# Side-chain recognition between a nanobody and a bacterial cupin

The target was a cupin from Alphaproteobacteria, possibly one domain of a longer protein. Its binding site combined β-strands with neighbouring loops and presented both polar and nonpolar side chains. The binder was a 120-residue nanobody, whose three variable loops are called CDR1, CDR2 and CDR3.

Target sequence: MNTDAFQKAAEAEGYKIDEPNSLSPNKHNAEHTHPFDAMVMVLEGEITIGCAGEDTTYGPGDSCTMAAETPHTETVGSEGVTLLVARR

Starting nanobody sequence: EVQLVESGGGLVQPGGSLRLSCTTSTSLLSINVMGWYRQAPGKQRELVASIFITGRIYYADSMKGRFTISRDNARNTVFLEMNNLTTEDTAVYYCNARFLGNIFDITEYWGQGTQVTVSS

The two are predicted to dock like this:
């Protein structure tokens, strides 16, 4: 998986890139927020993020940006998900 | 509380090999990321390798294919096989377990560390 474009974009916008992490298969996280801006790229598996009544499923190579204090839900695919994350 | 116990460190000559072990007090199947980190004197702790709940493995670029992470789920043990060691690999090696509730809800546990010394 080539992450160069994601990392370059994140650094250009002042994000700090975290170490990759993984969420458990089939995990559902109820609506929550975070106090920082985030960028996320899926490295392996799938995650569905629900925001403003719309669900979007992200797979390997897909990325998204979430502004601080944006309510969202998370539903992890049956094989889990591995993510590269940046925050500011 | 989760306990992590490292073992396998010691003194080894340049070019030598060591196998580190980390035994956890809970099932590896419940841990989102197991990792090996190291800290040399006067330096910041750095990631060496990780194994994710998905089965994906990640190595820090500086390890250059000399290190192998693996796990034995039946024994709740993660290993780091280190080959072709140099004096630059001298450090305290730490086992790390991360549990994730959501992408940003992380709880970490650390072992006490095991010393690896590479010296002629």
């Amino acid at each position: 998986m080539n992450t160069d474009a994601f990392q370059k974009a994140a650094e250009a916008e002042g994000y700090k890139i975290d170490e990759p992490n993984s969420l458990s298969p089939n995990k559902h996280n109820a609506e929550h927020t975070h106090p920082f801006d985030a960028m996320v790229m899926v490295l392996e598996g799938e995650i569905t993020i629900g925001c403003a009544g719309e669900d979007t499923t992200y797979g390997p190579g897909d990325s998204c940006t979430m502004a601080a204090e944006t309510p969202h839900t998370e539903t992890v695919g049956s094989e889990g998900v591995t993510l590269l994350v940046a925050r500011r | 509380e989760v306990q992590l116990v490292e073992s396998g460190g010691g003194l080894v000559q340049p070019g030598g090999s060591l196998r580190l072990s980390c035994t956890t007090s809970t099932s590896l199947l419940s841990i989102n990321v197991m990792g090996w980190y190291r800290q040399a004197p006067g330096k910041q702790r750095e990631l060496v390798a990780s194994i994710f709940i998905t089965g994906r493995i990640y190595y820090a670029d500086s390890m250059k294919g000399r290190f192998t992470i693996s796990r034995d789920n039946a024994r709740n043990t993660v290993f780091l096989e280190m080959n072709n060691l140099t004096t630059e690999d001298t450090a305290v090696y730490y086992c790390n377990a991360r549990f994730l509730g959501n992408i940003f809800d992380i709880t970490e546990y650390w072992g006490q560390g095991t010393q690896v010394t590479v010296s002629s």

All structures and binding effects were computed rather than measured. Residues are numbered sequentially along each chain, without an antibody numbering scheme. Every replacement was in the nanobody, and each mutant was made from and compared with the parent sequence, meaning the best design at that point.

1. T54R was predicted to be strongly unfavorable for binding. In CDR2, the threonine had rested against target G80 and V81 and formed a hydrogen bond with T82. The mutant could not be placed reliably on the target. A long, charged arginine probably could not fit where a short hydroxyl-bearing side chain had served.

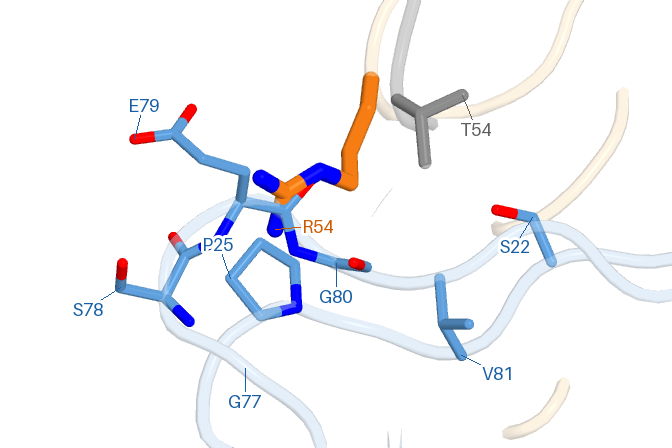
T54R superposed on the parent pose near target G80 and V81, with the old side chain gray, the new one orange and target residues blue. In every panel, a dashed line is a polar contact in that particular model; the text follows the consensus of the predictions, so the two can differ.

2. The I103P substitution reduced predicted affinity for the target. This CDR3 isoleucine had lain against target I47, E74, L83 and V85, a largely nonpolar patch. Proline kept E74 and L83 and reached L23 but gave up I47 and V85, while the neighbouring binder residue N102 lost its packing. The compact ring probably covered the patch less well and constrained the loop.

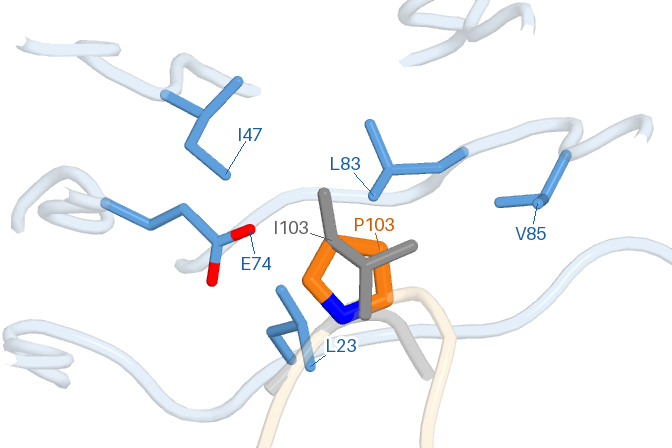
I103P with target L23, I47, E74, L83 and V85.

3. Our model suggested that G55P enhanced recognition of the target. The CDR2 glycine had made no lasting contact, and proline only grazed target E44. Nearby, binder N32 and I53 gained packing against target S22, and I53 also reached P25, although some CDR3 contacts were lost. Proline restricts the backbone, so it may have held CDR2 in a suitable shape. The replacement was carried forward.

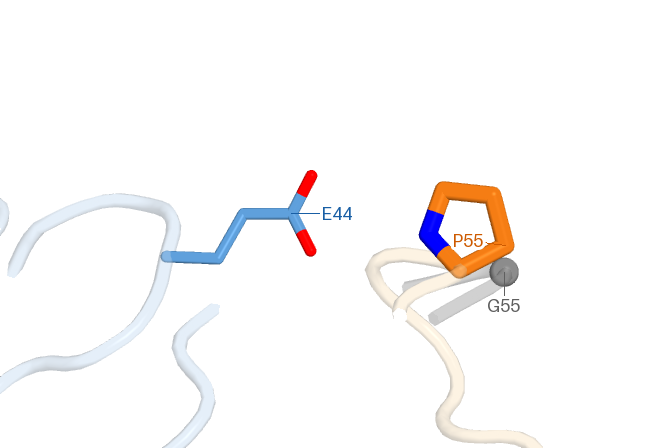
G55P beside target E44.

4. The modeled complex suggested that N32Q loosened binding relative to the parent sequence. The CDR1 asparagine had hydrogen-bonded to target S24 and the backbone of S22. Glutamine still bonded to both residues, now using its own backbone for S22, and also touched L23, but binder I53 lost its packing on S22. The extra methylene may have disturbed a close fit.

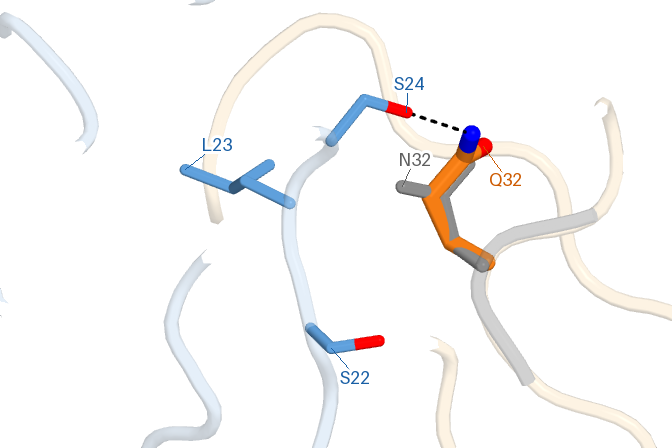
N32Q with target S22, L23 and S24.

5. On this prediction, R56H and I103Y together would have made binding much weaker. R56, in CDR2, had lain against target L43 with a backbone hydrogen bond to E44, while I103 had contacted target N21, L23, L83 and V85. No dependable complex emerged. Either the shorter histidine or the bulkier tyrosine could have been responsible, and this mutant could not separate them.

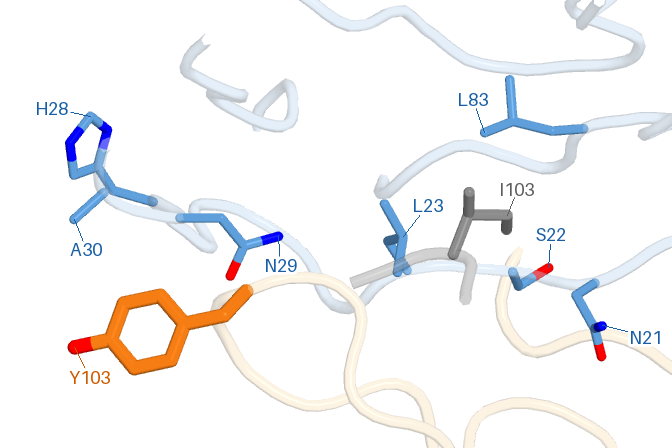
I103Y superposed on the parent pose near target N21, L23, N29 and L83.

6. R98F was computed to be highly unfavorable. This CDR3 arginine had formed a salt bridge with target E19 and a hydrogen bond with N21. Phenylalanine can supply neither, and the mutant's binding position was uncertain. Removing the positive partner of E19 was a likely cause.

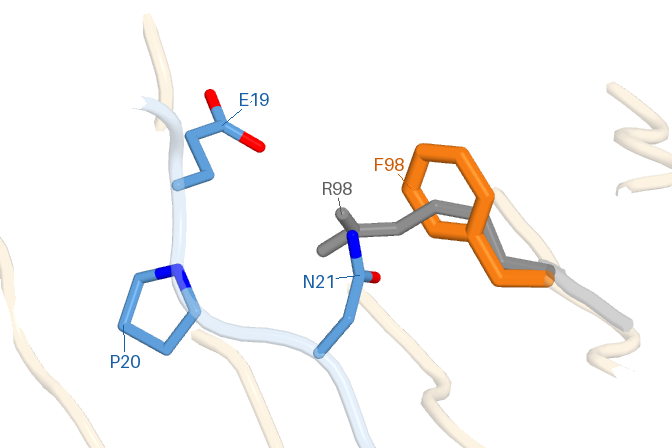
R98F superposed on the parent pose beside target E19, P20 and N21.

7. The F52L substitution lowered the expected affinity. The CDR2 phenylalanine had covered target P20, N21, S22 and T82, whereas leucine reached only S22 and T82. Neighbouring binder residues also lost contacts, including the hydrogen bond from T54 to target E44, despite some gains elsewhere. A flat ring appeared to suit this stretch better than a branched aliphatic group.

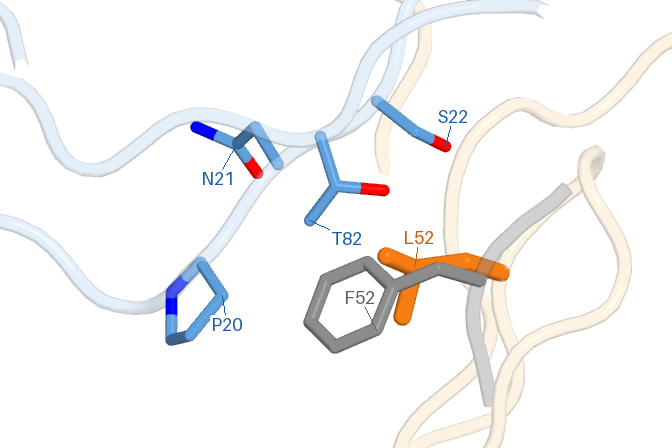
F52L with target P20, N21, S22 and T82.

8. Our model indicated that N102R improved recognition of the target. The CDR3 asparagine had only brushed target L23, N29, H32 and E74. Arginine settled against N29 and H32, and binder N32 and I53 gained backbone hydrogen bonds to target S22, while a few packing contacts shifted. No new salt bridge appeared, so reach and flexibility may have mattered more than charge. This mutant became the parent sequence.

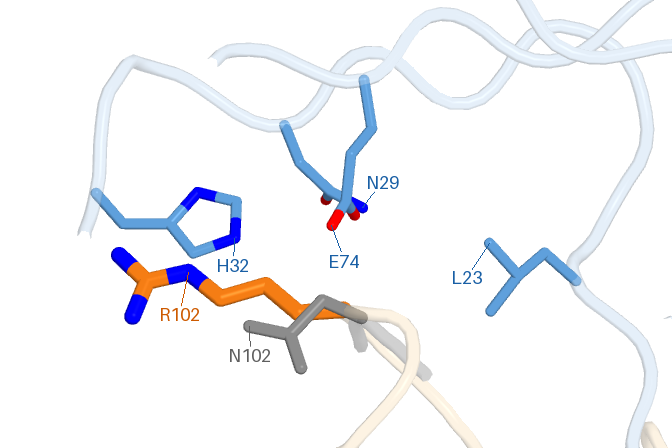
N102R with target L23, N29, H32 and E74.

9. In the modeled complex, R98L greatly loosened binding. In this parent sequence, the arginine had bonded to the backbone of target P20 as well as to E19 and N21. With leucine, no trustworthy pose was found. An aliphatic group fared as poorly as the aromatic one, again pointing to a need for charge and hydrogen-bond donors.

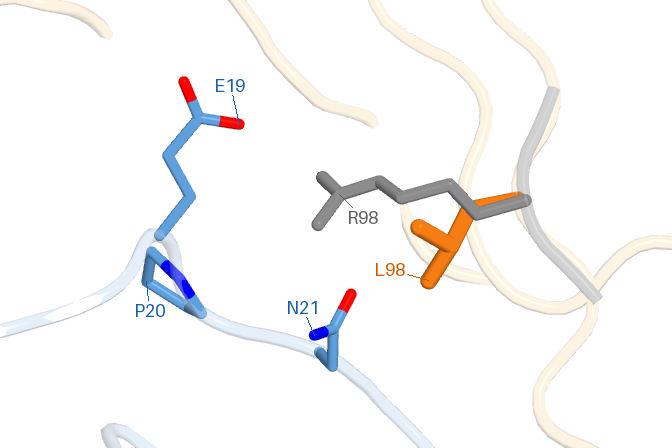
R98L superposed on the parent pose beside target E19, P20 and N21.

10. F104M was predicted to make binding weaker. The CDR3 phenylalanine had nestled among target F36, A38, V85 and R87. Methionine kept these partners and added H34 and a backbone hydrogen bond to R87, but binder N32 and I53 lost backbone bonds to target S22, and framework Y37 lost its bond to target E19. The local contacts did not explain the decline, though the rigid ring may have helped to orient the whole nanobody.

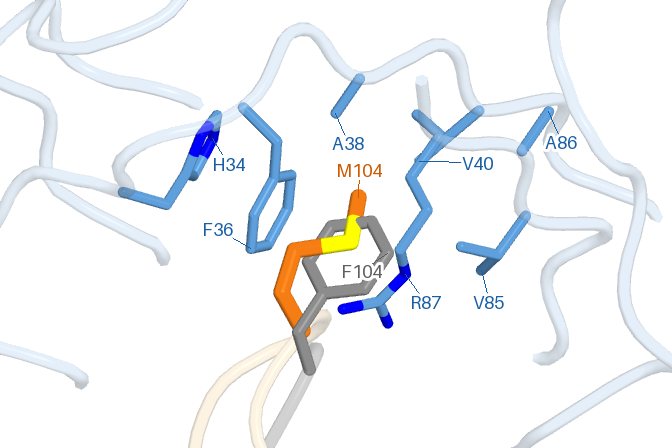
F104M with target H34, F36, A38, V85 and R87.

11. L100P was strongly unfavorable in the prediction. Both leucine and proline at this CDR3 position lay against target N21 and L23. Some contacts appeared elsewhere, while the backbone bonds from binder N32 and I53 to target S22 disappeared. These changes hardly accounted for so large an effect. Proline, which restricts backbone angles and lacks an amide hydrogen, may have strained the loop.

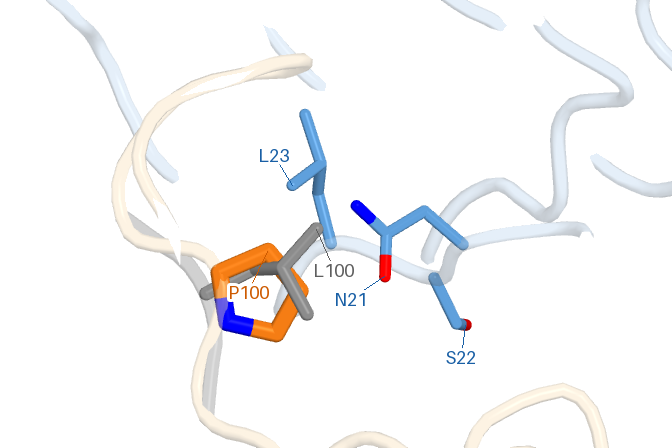
L100P with target N21, S22 and L23.

12. The R102W substitution reduced computed affinity for the target. Arginine had contacted target N29 and H32, whereas tryptophan lay against H32 and H34. The adjacent binder residue I103 exchanged target I47 for V85. The rigid indole seemed less suited to this polar surface than a flexible side chain able to reach N29.

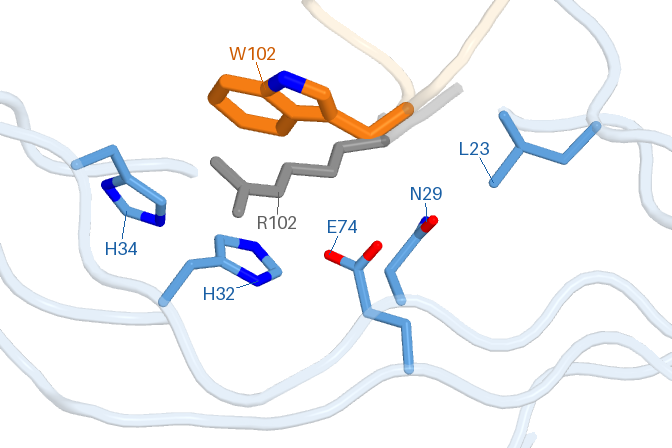
R102W with target N29, H32 and H34.

13. Our model suggested that I103Y severely hindered recognition of the target. In this parent sequence, isoleucine had contacted target V40, I47, E74 and L83, with a backbone hydrogen bond to E74. Tyrosine left all of them for H32 and T33, and binder N32 and T54 lost hydrogen bonds. The phenol ring was probably too large for the original site. This replacement could also have accounted for mutant 5, leaving the effect of R56H unknown.

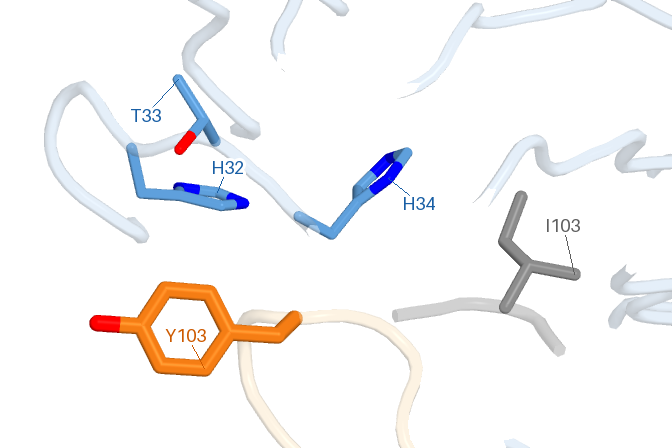
I103Y near target H32, T33 and H34, with the parent nanobody superposed on the mutant's pose.

14. The modeled complex suggested that R56F tightened binding relative to the parent sequence. Arginine had touched target L43 and bonded through its backbone to E44, without a steady salt bridge. Phenylalanine spread over L43, E44 and T82, and binder P55 now packed against E44 too. Broader nonpolar contact apparently outweighed the hydrogen bonds lost here and at binder I53 and T54. The replacement was retained.

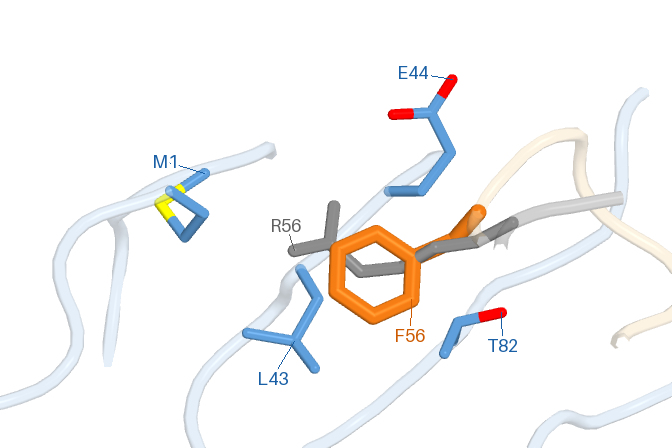
R56F with target L43, E44 and T82.

15. On this prediction, R98G would have made binding far weaker. Glycine removed the side chain that had engaged target E19 and N21, and the model could not settle on a pose. Since the smallest residue fared as badly as phenylalanine and leucine, crowding was an unlikely common cause. Loss of the arginine's polar bonds fitted all three results.

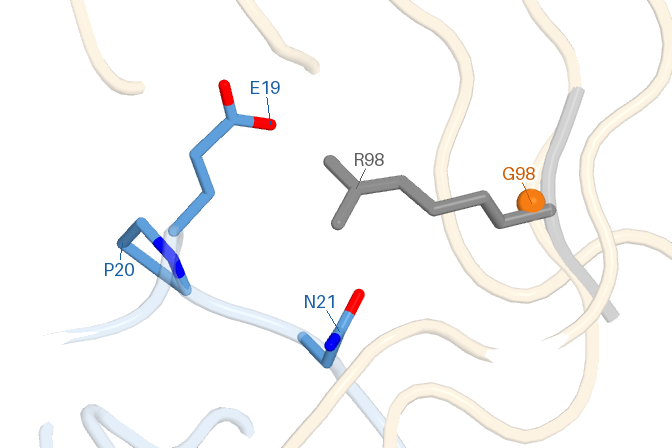
R98G superposed on the parent pose beside target E19, P20 and N21.

16. F56L had essentially no predicted effect. Leucine preserved the phenylalanine's packing on target L43 and T82 and met E44 through a backbone hydrogen bond instead. A sizeable hydrophobic group thus seemed sufficient, whether aromatic or not. The parent sequence kept F56.

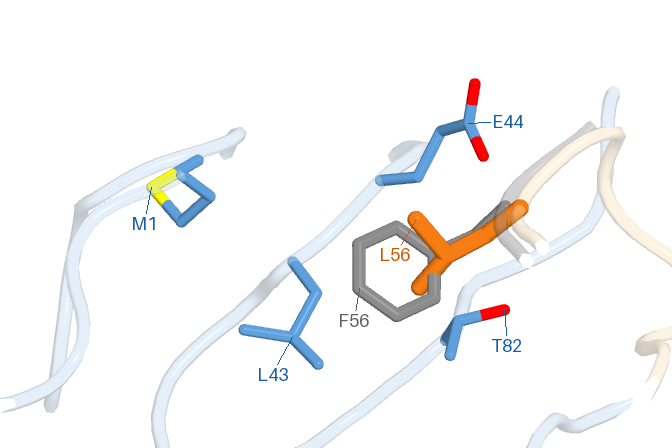
F56L with target L43, E44 and T82.

17. The paired F52H and F56Y substitutions enhanced predicted affinity for the target. Histidine kept the phenylalanine's contacts with target P20, N21 and S22, gave up T82 and added a hydrogen bond to S22, although binder N32 lost a backbone bond there. At position 56, tyrosine kept target L43 and T82 and exchanged E44 for P20. A polar ring plausibly suited the serine, but this mutant alone could not apportion the gain. Both replacements were carried forward.

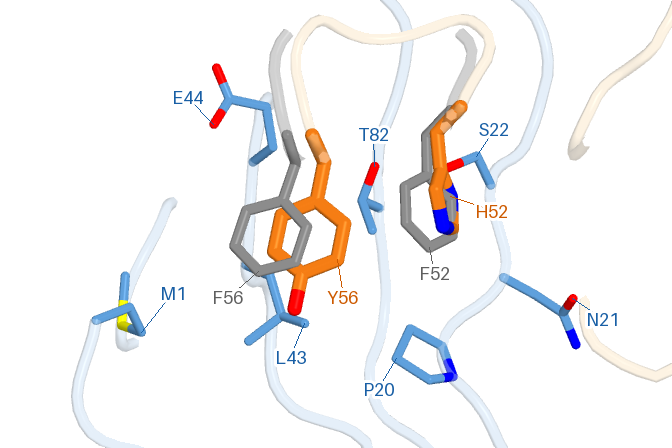
F52H and F56Y with target P20, N21, S22, L43, E44 and T82.

18. Our model suggested that Y56V combined with I106Y hindered recognition of the target. Valine touched only target E44, abandoning the tyrosine's contacts with P20, L43 and T82, and binder T54 and P55 lost their packing on E44. In CDR3, I106 had skimmed target N21, and tyrosine made only marginal contact with D18 and N21. Valine may have been too short, but the effects of the two replacements were not separated.

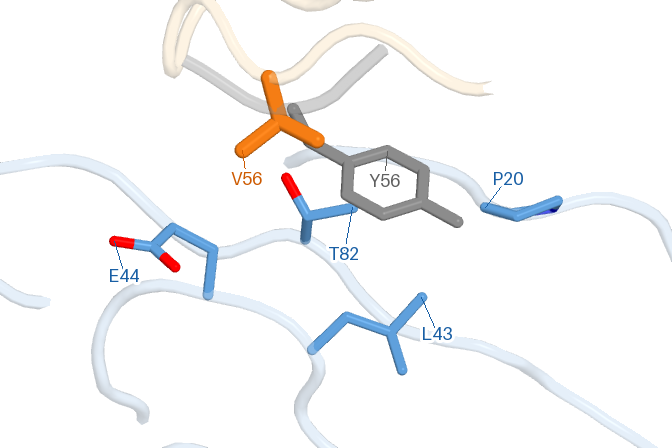
Y56V with target P20, L43, E44 and T82.

19. The modeled complex suggested that Y56F left binding about the same as in the parent sequence. Phenylalanine retained target P20, L43 and T82 and added E44, so the hydroxyl appeared dispensable. Because this mutant kept H52 while restoring F56, it pointed to F52H as the main source of the gain in mutant 17. The parent sequence kept Y56.

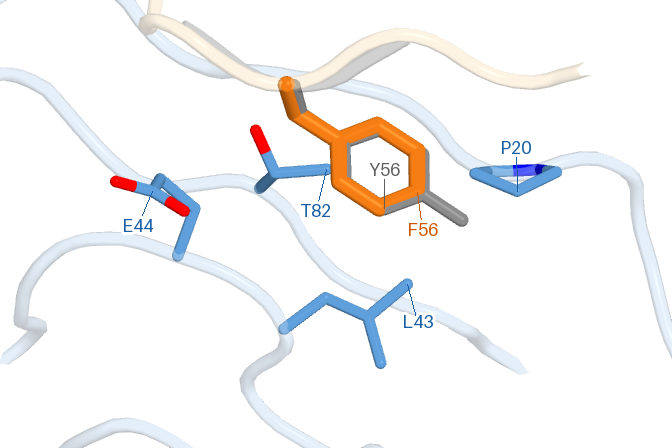
Y56F with target P20, L43, E44 and T82.

The best design overall was mutant 17, which differed from the starting nanobody by F52H, G55P, R56Y and N102R. It was predicted to bind far better than the start, and its interface was modeled with confidence.

Final nanobody sequence: EVQLVESGGGLVQPGGSLRLSCTTSTSLLSINVMGWYRQAPGKQRELVASIHITPYIYYADSMKGRFTISRDNARNTVFLEMNNLTTEDTAVYYCNARFLGRIFDITEYWGQGTQVTVSS

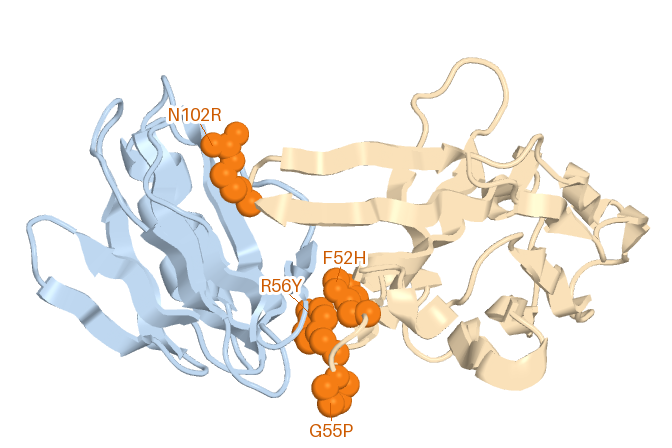
The final complex, with the target pale blue, the nanobody pale orange and the side chains that differ from the start shown as orange spheres.

For this target, the predictions favored a polar anchor flanked by closely fitted packing. The anchor was binder R98, paired with target E19 and N21, with framework Y37 and L47 also meeting E19. The rest of CDR3 did best with leucine at 100 against target N21 and L23, a long, flexible polar residue at 102 against N29 and H32, isoleucine at 103 beside L83, and phenylalanine at 104 among F36, A38, V85 and R87.

In the other loops, the predictions favored asparagine at 32 and a hydrogen-bonding ring at 52, both facing target S22, with threonine at 54 and proline at 55. Position 56 suited a sizeable, largely nonpolar side chain over target L43 and T82, with tyrosine or leucine serving about as well as phenylalanine. The changes to avoid, on these predictions, were above all the loss of R98, arginine at 54, tyrosine at 103 and proline at 100, followed by proline at 103, tryptophan at 102, glutamine at 32, and leucine or methionine in place of the rings at 52 and 104, respectively.